The target is an archaeal PaREP1/PaREP8 family protein from Pyrobaculum.

Target sequence: MNCLVELAAYRARYLYPKGVEPVDAYLLFREFYRQLGTPLRAVIEFKVRKIGKRPSDFLERPWLFLRYMEEALGSHNAELLVSLFADFAKKHGVPPNVATEALRSEEGWKKLAQLLRNNGAG

Starting minibinder: DEEEEVLRRRFLELEEALRERLRRMRARYPESESPEEYRRKKRLLEDFFLDIAEALWEMFREAQ

Co-folded model of the target and the binder:
Amino acid sequence: MNCLVELAAYRARYLYPKGVEPVDAYLLFREFYRQLGTPLRAVIEFKVRKIGKRPSDFLERPWLFLRYMEEALGSHNAELLVSLFADFAKKHGVPPNVATEALRSEEGWKKLAQLLRNNGAG
Amino acid sequence: DEEEEVLRRRFLELEEALRERLRRMRARYPESESPEEYRRKKRLLEDFFLDIAEALWEMFREAQ
């Protein structure tokens, strides 16, 4: 966890010395997913495989996450997981509606990525 | 027997870790949110925990 944040900060400082630290949407989602913890991730991946899908799909394309959780765990659990992502992303300056849409559609995901790049300018 | 006991113990350890994780997430809900929103999130988290616990038992049964 801290190593990925340290590496991202190191890259930004080393390659962009004038104080811009880009936050990658993929790094944001993967850190969120890691912070869920081993037991919860194991259950998620078990249930996703039970519906014939691969967890790597949403790890590579996070805009699939809400749909996968709805199919694997049911709608109310999917909404909870997305709200946890929104809470996590809020610490990084992301409005909750942007975070939620990022896990629902590719258009939403691109908006999150754009917002994170723009936040580095302000 | 001995193999089953080891699996059951490992499952109990995973269940305890999940309960502790959910407890920490619940403790971090913002106090500045409305009482209705807090109660709704708490109820959703409790329901989520029950569903995850059931899934952990399903995983244990299928691992045998």

Every structure and outcome here comes from comparing computed predictions, and none has been measured.

What happens when the starting binder takes L44S and E62D, both in its second helix?

Result: The modelled interaction gets weaker, and the starting design remains the running best. Binder L44 grazes target H76 and L80, while binder E62 rests on target F46 and forms a salt bridge with K50. The shorter aspartate may struggle to reach that lysine, but the candidate cannot be placed reliably, and either replacement could be responsible.

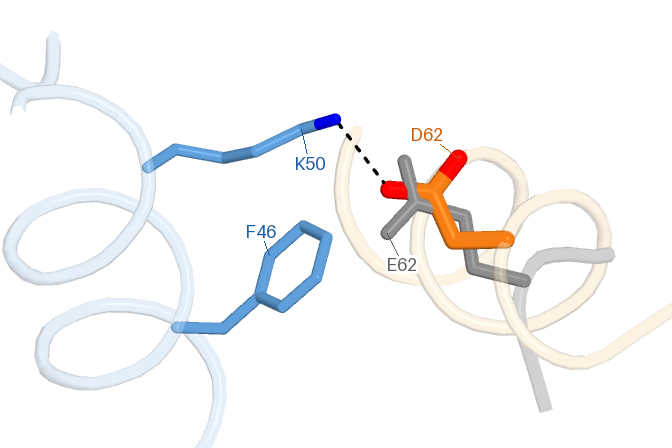
E62D beside target F46 and K50, with the old side chain gray, the new one orange and target residues blue. The close-ups each come from a single predicted structure, whose polar contacts are dashed; the text follows the consensus of the predictions, so the two can differ.

How does R21Q, in the first helix, fare?

Result: It is predicted to improve binding and becomes the running best. The arginine hydrogen-bonds to the backbone of target Q35 and L36 and leans on L36. Glutamine keeps only the bond to L36. A smaller, uncharged donor may sit more comfortably here, though the contacts alone do not explain the gain.

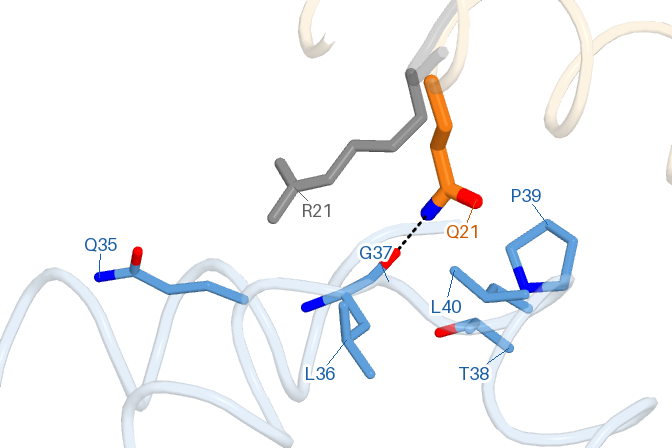
R21Q alongside the target stretch from Q35 to L40.

What does Y29G do in the binder's loop?

Result: This replacement is predicted to weaken binding and is dropped. Tyrosine brushes target L80, L84 and D87, whereas glycine makes no lasting contact. The binder shifts, bringing its L14 against target P39. The lost ring and a more flexible loop may both contribute.

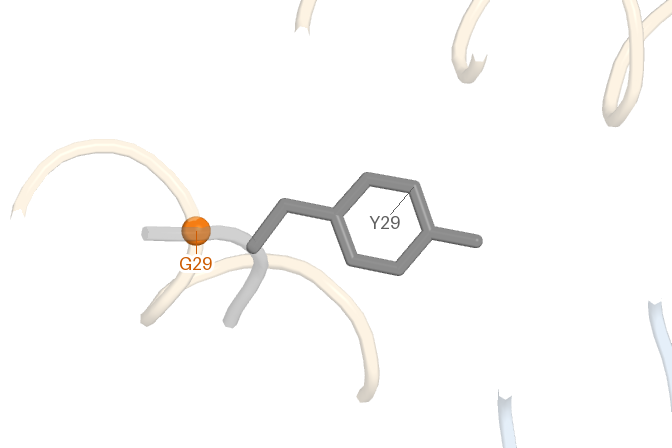
Y29G, with the old binder laid onto the new pose and no target residue close enough to draw.

What about R28P in the first helix with M59Q in the second?

Result: The modelled interaction gets much weaker, so neither is kept. Binder R28 sits near the similarly charged target K91, and binder M59 lies against target V43 and F46. No dependable arrangement emerges for the candidate. Proline can disrupt a helix and glutamine is a polar partner for a greasy patch, so either might outweigh any relief from repulsion.

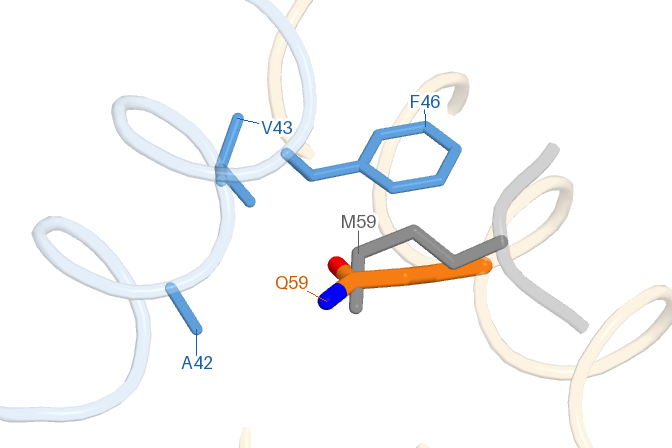
M59Q beside target A42, V43 and F46.

How do Y29R, F48L, E58R and M59F work together?

Result: They are predicted to be strongly deleterious and are discarded. In the running best, binder F48 nestles among target L40, N77, L80 and L81, and binder E58 pairs with target K47 and K50. Leucine offers less surface, and arginine would face positive charges. Both are plausible costs, but the new geometry is uncertain, and the loop change and bulkier binder residue 59 may also matter.

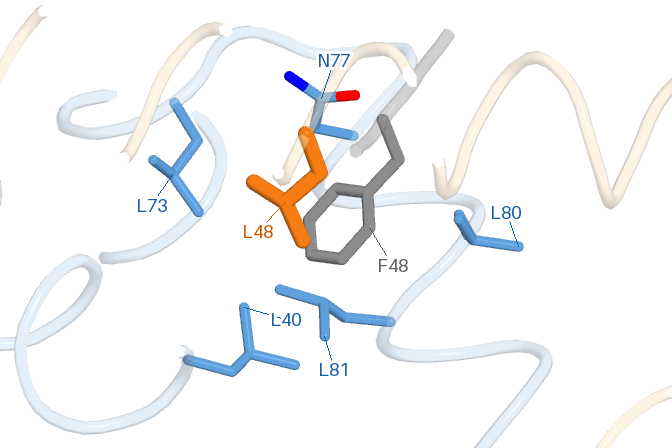
F48L, with the variant laid onto the earlier pose, among target L40, L73, N77, L80 and L81.

Does I52M, in the middle of the second helix, change anything?

Result: It is predicted to be neutral, and the running best keeps isoleucine. Both side chains touch target L40, but the longer, unbranched methionine trades target V43 for L73, apparently an even exchange of hydrophobic contacts. A salt bridge between binder R40 and target E79 also disappears.

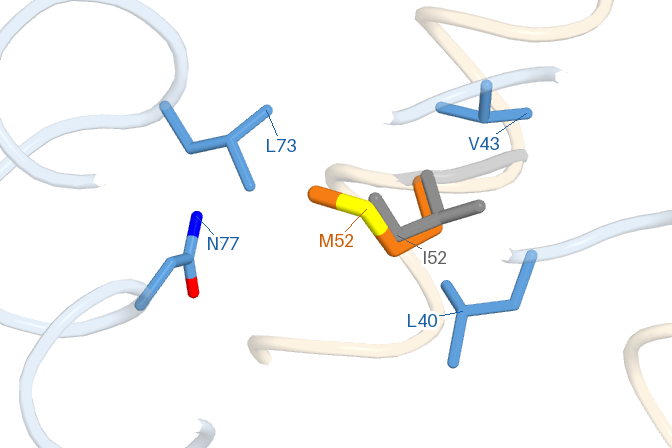
I52M near target L40, V43, L73 and N77.

What follows from combining L14F, L45A, I52V and E58H?

Result: The set is predicted to impair binding severely and is left behind. Binder L14 and L45 only skim target P39 and L80, respectively. Valine shortens the binder side chain that meets target L40 and V43, and histidine removes the negative charge facing target K47 and K50. Those losses could matter, but the candidate has no trustworthy placement to confirm them.

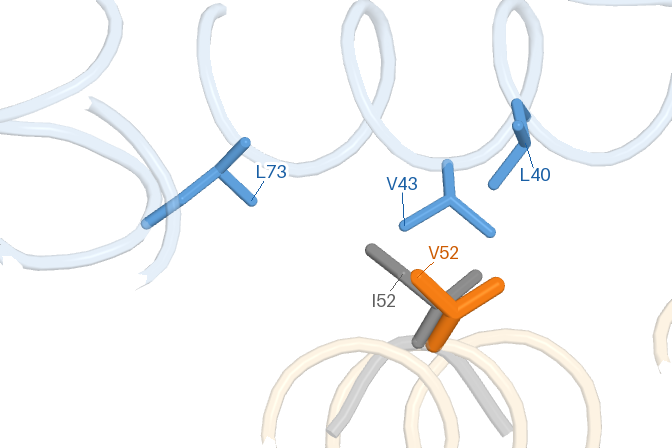
I52V beside target L40, V43 and L73.

What if I52M comes with R10M, in the first helix?

Result: The modelled interaction gets stronger, and both enter the running best. Binder R10 has no stable partner, but M10 lies on target P39, while binder M52 again meets target L40 and L73. The binder repositions: its E13 reaches target P39, its L14 reaches target L40, and its R24 nears the like-charged target K91. Binder A55 and M59 lose target K47 and V43, respectively. Since I52M alone is neutral, the hydrophobic contact from M10 probably helps, by itself or in partnership with M52.

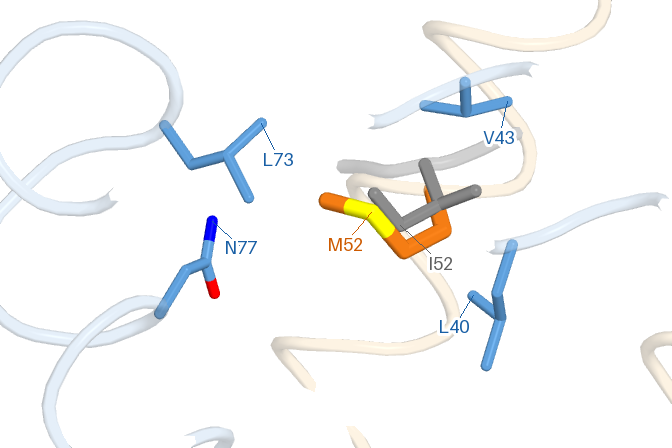
I52M among target L40, V43, L73 and N77.

How does the binder respond to Q21A, L44I, M59I and E62D?

Result: Predicted binding weakens sharply, and the running best stands. In a shifted pose, binder A21 loses a faint contact with target L84, binder I44 settles on target L80, and binder I59 exchanges target A42 for V43. Binder D62 only grazes target F46 and loses the salt bridge to K50. This second setback involving E62D suggests that glutamate's reach matters, although neither candidate isolates it.

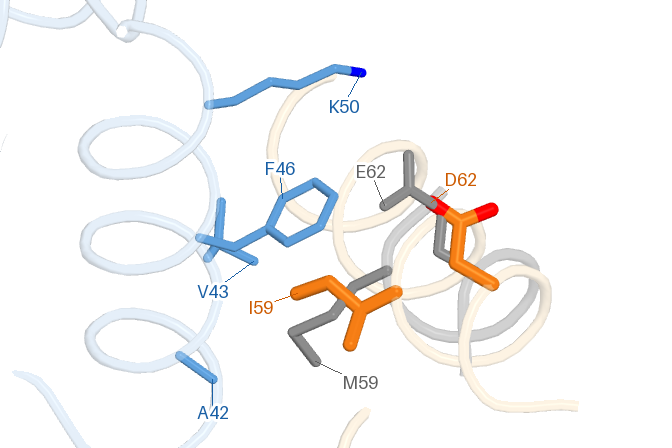
M59I and E62D beside target A42, V43, F46 and K50.

What do R40E, L45F, A55V and E58D do along the second helix?

Result: The modelled interaction gets far weaker, and none is retained. The binder moves and actually gains packing: its F45 adds target L84, and its V55 adds target F46 and K47. Binder position 40 stays unengaged. D58, however, loses glutamate's hold on target F46, K47 and K50, suggesting that extra hydrophobic contact cannot make up for an acid too short to reach.

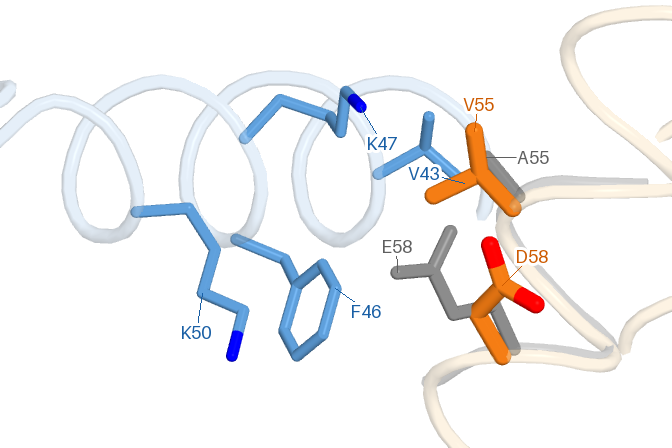
A55V and E58D near target V43, F46, K47 and K50.

What comes of pairing L18K in the first helix with M59L?

Result: The pair is predicted to be beneficial and is carried forward. Binder position 18 has no persistent target contact before or after, and leucine at 59 covers target A42 and F46 just as methionine does. Binder R28 even approaches the like-charged target K90. These contacts leave the improvement unexplained.

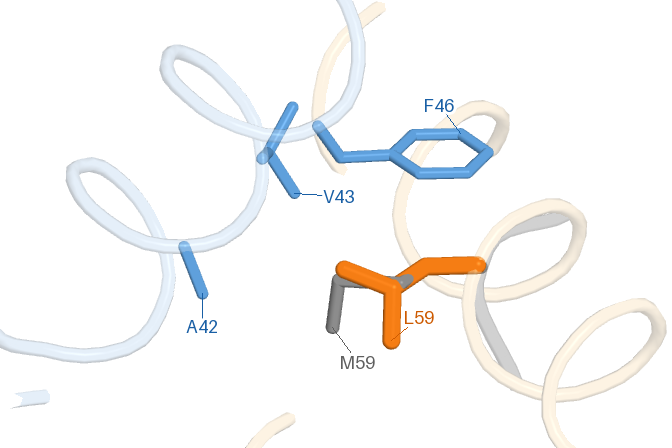
M59L beside target A42, V43 and F46.

How about L14M together with M52L?

Result: This candidate is predicted to weaken binding greatly and is set aside. Binder M14 keeps leucine's contacts with target P39 and L40. Binder L52 keeps target L40 but touches V43 in place of L73. The branched leucine may lack methionine's reach, though the two replacements are not separated here.

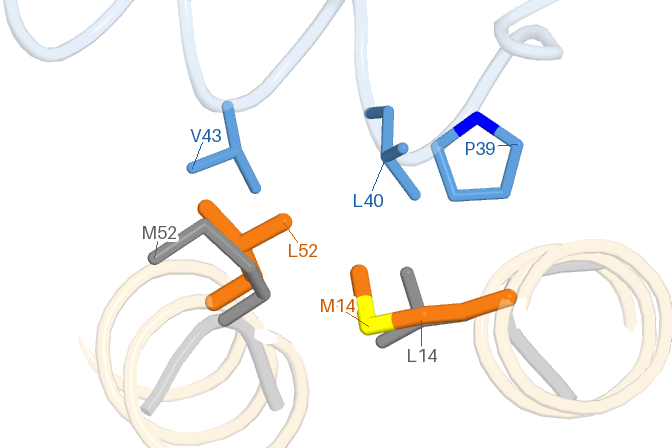
M52L and L14M near target P39, L40 and V43, with the old binder laid onto the new pose.

What is the effect of E2A and Q21E in the first helix?

Result: Predicted binding is essentially unchanged, and the running best stays. Binder position 2 has no regular target partner in either form, and E21 rests against target L84 as glutamine does. The similar shapes of the two side chains may explain why the added charge makes little difference.

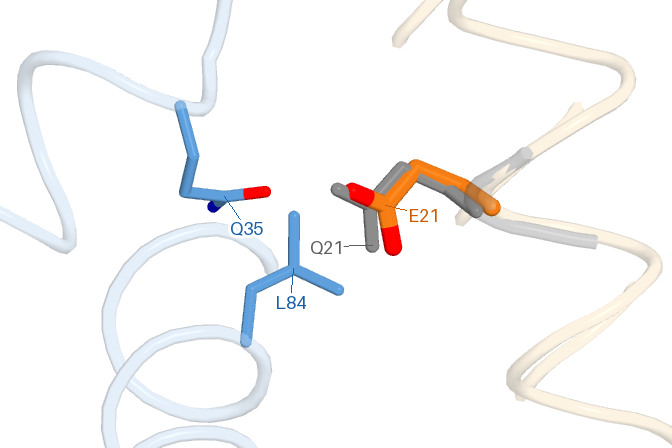
Q21E beside target Q35 and L84.

Where do Q21L, F48Y, A55M and L59I lead?

Result: They are predicted to be highly deleterious and go no further. Tyrosine adds a hydroxyl where binder F48 meets mostly target leucines, and methionine adds bulk where binder A55 lies close to target V43 and K47. The other replacements alter the side chains facing target L84, A42 and F46. Crowding or a buried polar group could be at fault, but the candidate's position is unresolved.

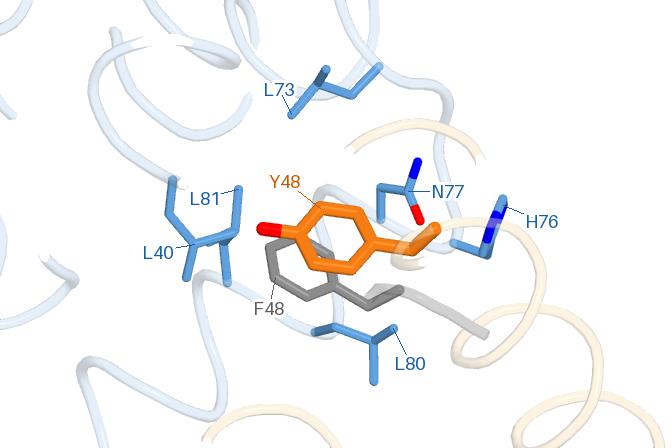
F48Y among target L40, L73, H76, N77, L80 and L81.

What happens with L14M, A17Q, Q21E and A55G?

Result: The combination is predicted to strengthen binding, and all four join the running best. Where binder A17 merely brushes target L36, Q17 lies against it and hydrogen-bonds to the backbone of target Q35. Binder M14 and E21 keep their partners, G55 only skims the target, and binder M52 gains target V43. The new hydrogen bond is an appealing explanation, though it is not isolated. The presence of L14M here also points to M52L as the likelier problem in their earlier pairing.

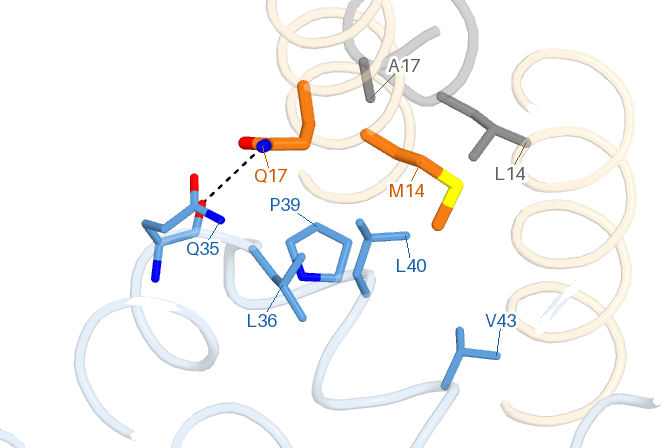
L14M and A17Q near target Q35, L36, P39, L40 and V43.

Do R8Q and R40H, one in each helix, make a difference?

Result: The modelled interaction holds about level, and neither is adopted. Binder position 8 remains out of steady contact, while binder H40 picks up only a glancing touch on target E79. Both positions appear peripheral.

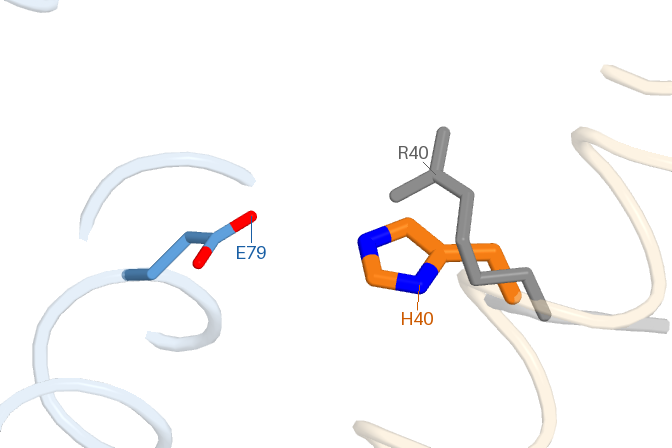
R40H beside target E79.

How do the neighbouring replacements F48I and F49Y fare?

Result: A large loss of binding is predicted, so both phenylalanines stay. Binder I48 keeps target N77, L80 and L81 but no longer reaches L40. Binder Y49 still touches target L40, and binder L44 gains target H76. The ring at 48 may be needed to span this patch, although the new hydroxyl at 49 could also carry a cost.

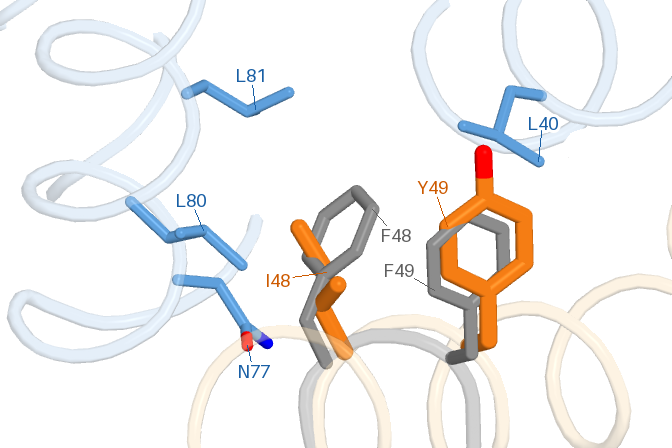
F48I and F49Y among target L40, N77, L80 and L81.

What about Q17L with F60Q, near the end of the second helix?

Result: The pair is predicted to impair binding and is not kept. Binder L17 touches target L40 but gives up L36 and the backbone bond to Q35, and binder R24 loses its own hydrogen bond to target Q35. Binder position 60 has no consistent contact either way, so the lost polar contacts are the likelier cause.

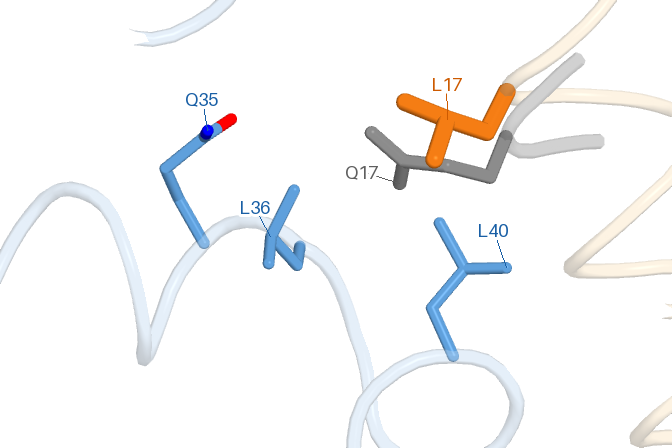
Q17L beside target Q35, L36 and L40.

What do E13R, F48Y, E58V and E62T do together?

Result: The modelled interaction gets much weaker, leaving the running best in place. The replacements remove both binder acids that pair with target K47 and K50, alter a side chain resting on target P39, and again add a hydroxyl at binder position 48. The missing salt bridges are a reasonable suspect, but no reliable complex is predicted.

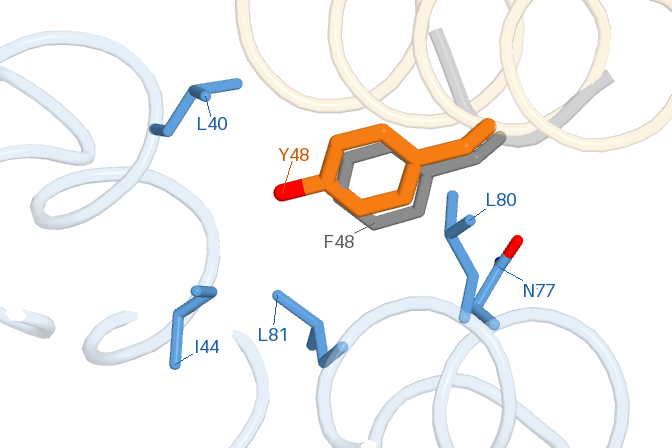
F48Y near target L40, I44, N77, L80 and L81.

The best design overall carries R10M, L14M, A17Q, L18K, R21E, I52M, A55G and M59L. Its interface is confidently modelled, and it is predicted to bind far better than the start.

Final sequence: DEEEEVLRRMFLEMEEQKREELRRMRARYPESESPEEYRRKKRLLEDFFLDMAEGLWELFREAQ

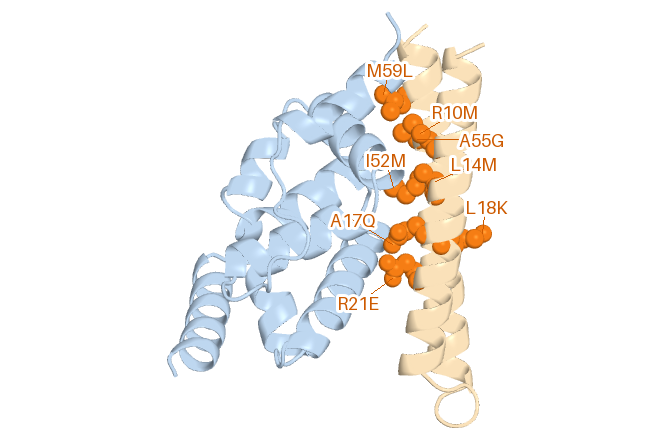
The final complex, with the target pale blue, the binder pale orange and side chains that differ from the start as orange spheres.

The predictions favor a hydrophobic centre on the binder's second helix: phenylalanine at 48 across target L40, N77, L80 and L81, methionine at 52 reaching target L73, and leucine at 59 on target A42 and F46. Binder D51 hydrogen-bonds to target N77 and binder L56 covers target V43, though neither is varied. Glutamates at binder positions 58 and 62 supply the length and charge to lie along target F46 and meet its K47 and K50.

On the first helix, the favored design has methionines at 10 and 14 over the target's P39 and L40 patch, with binder Q17 and R24 hydrogen-bonding to target Q35 and binder R28 pairing with target D87. The predictions discourage shortening, neutralizing or reversing the acids at binder 58 and 62, replacing F48, and placing leucine at 52 or glycine at 29. Except for that glycine, these warnings rest on combined replacements, so each is an inference.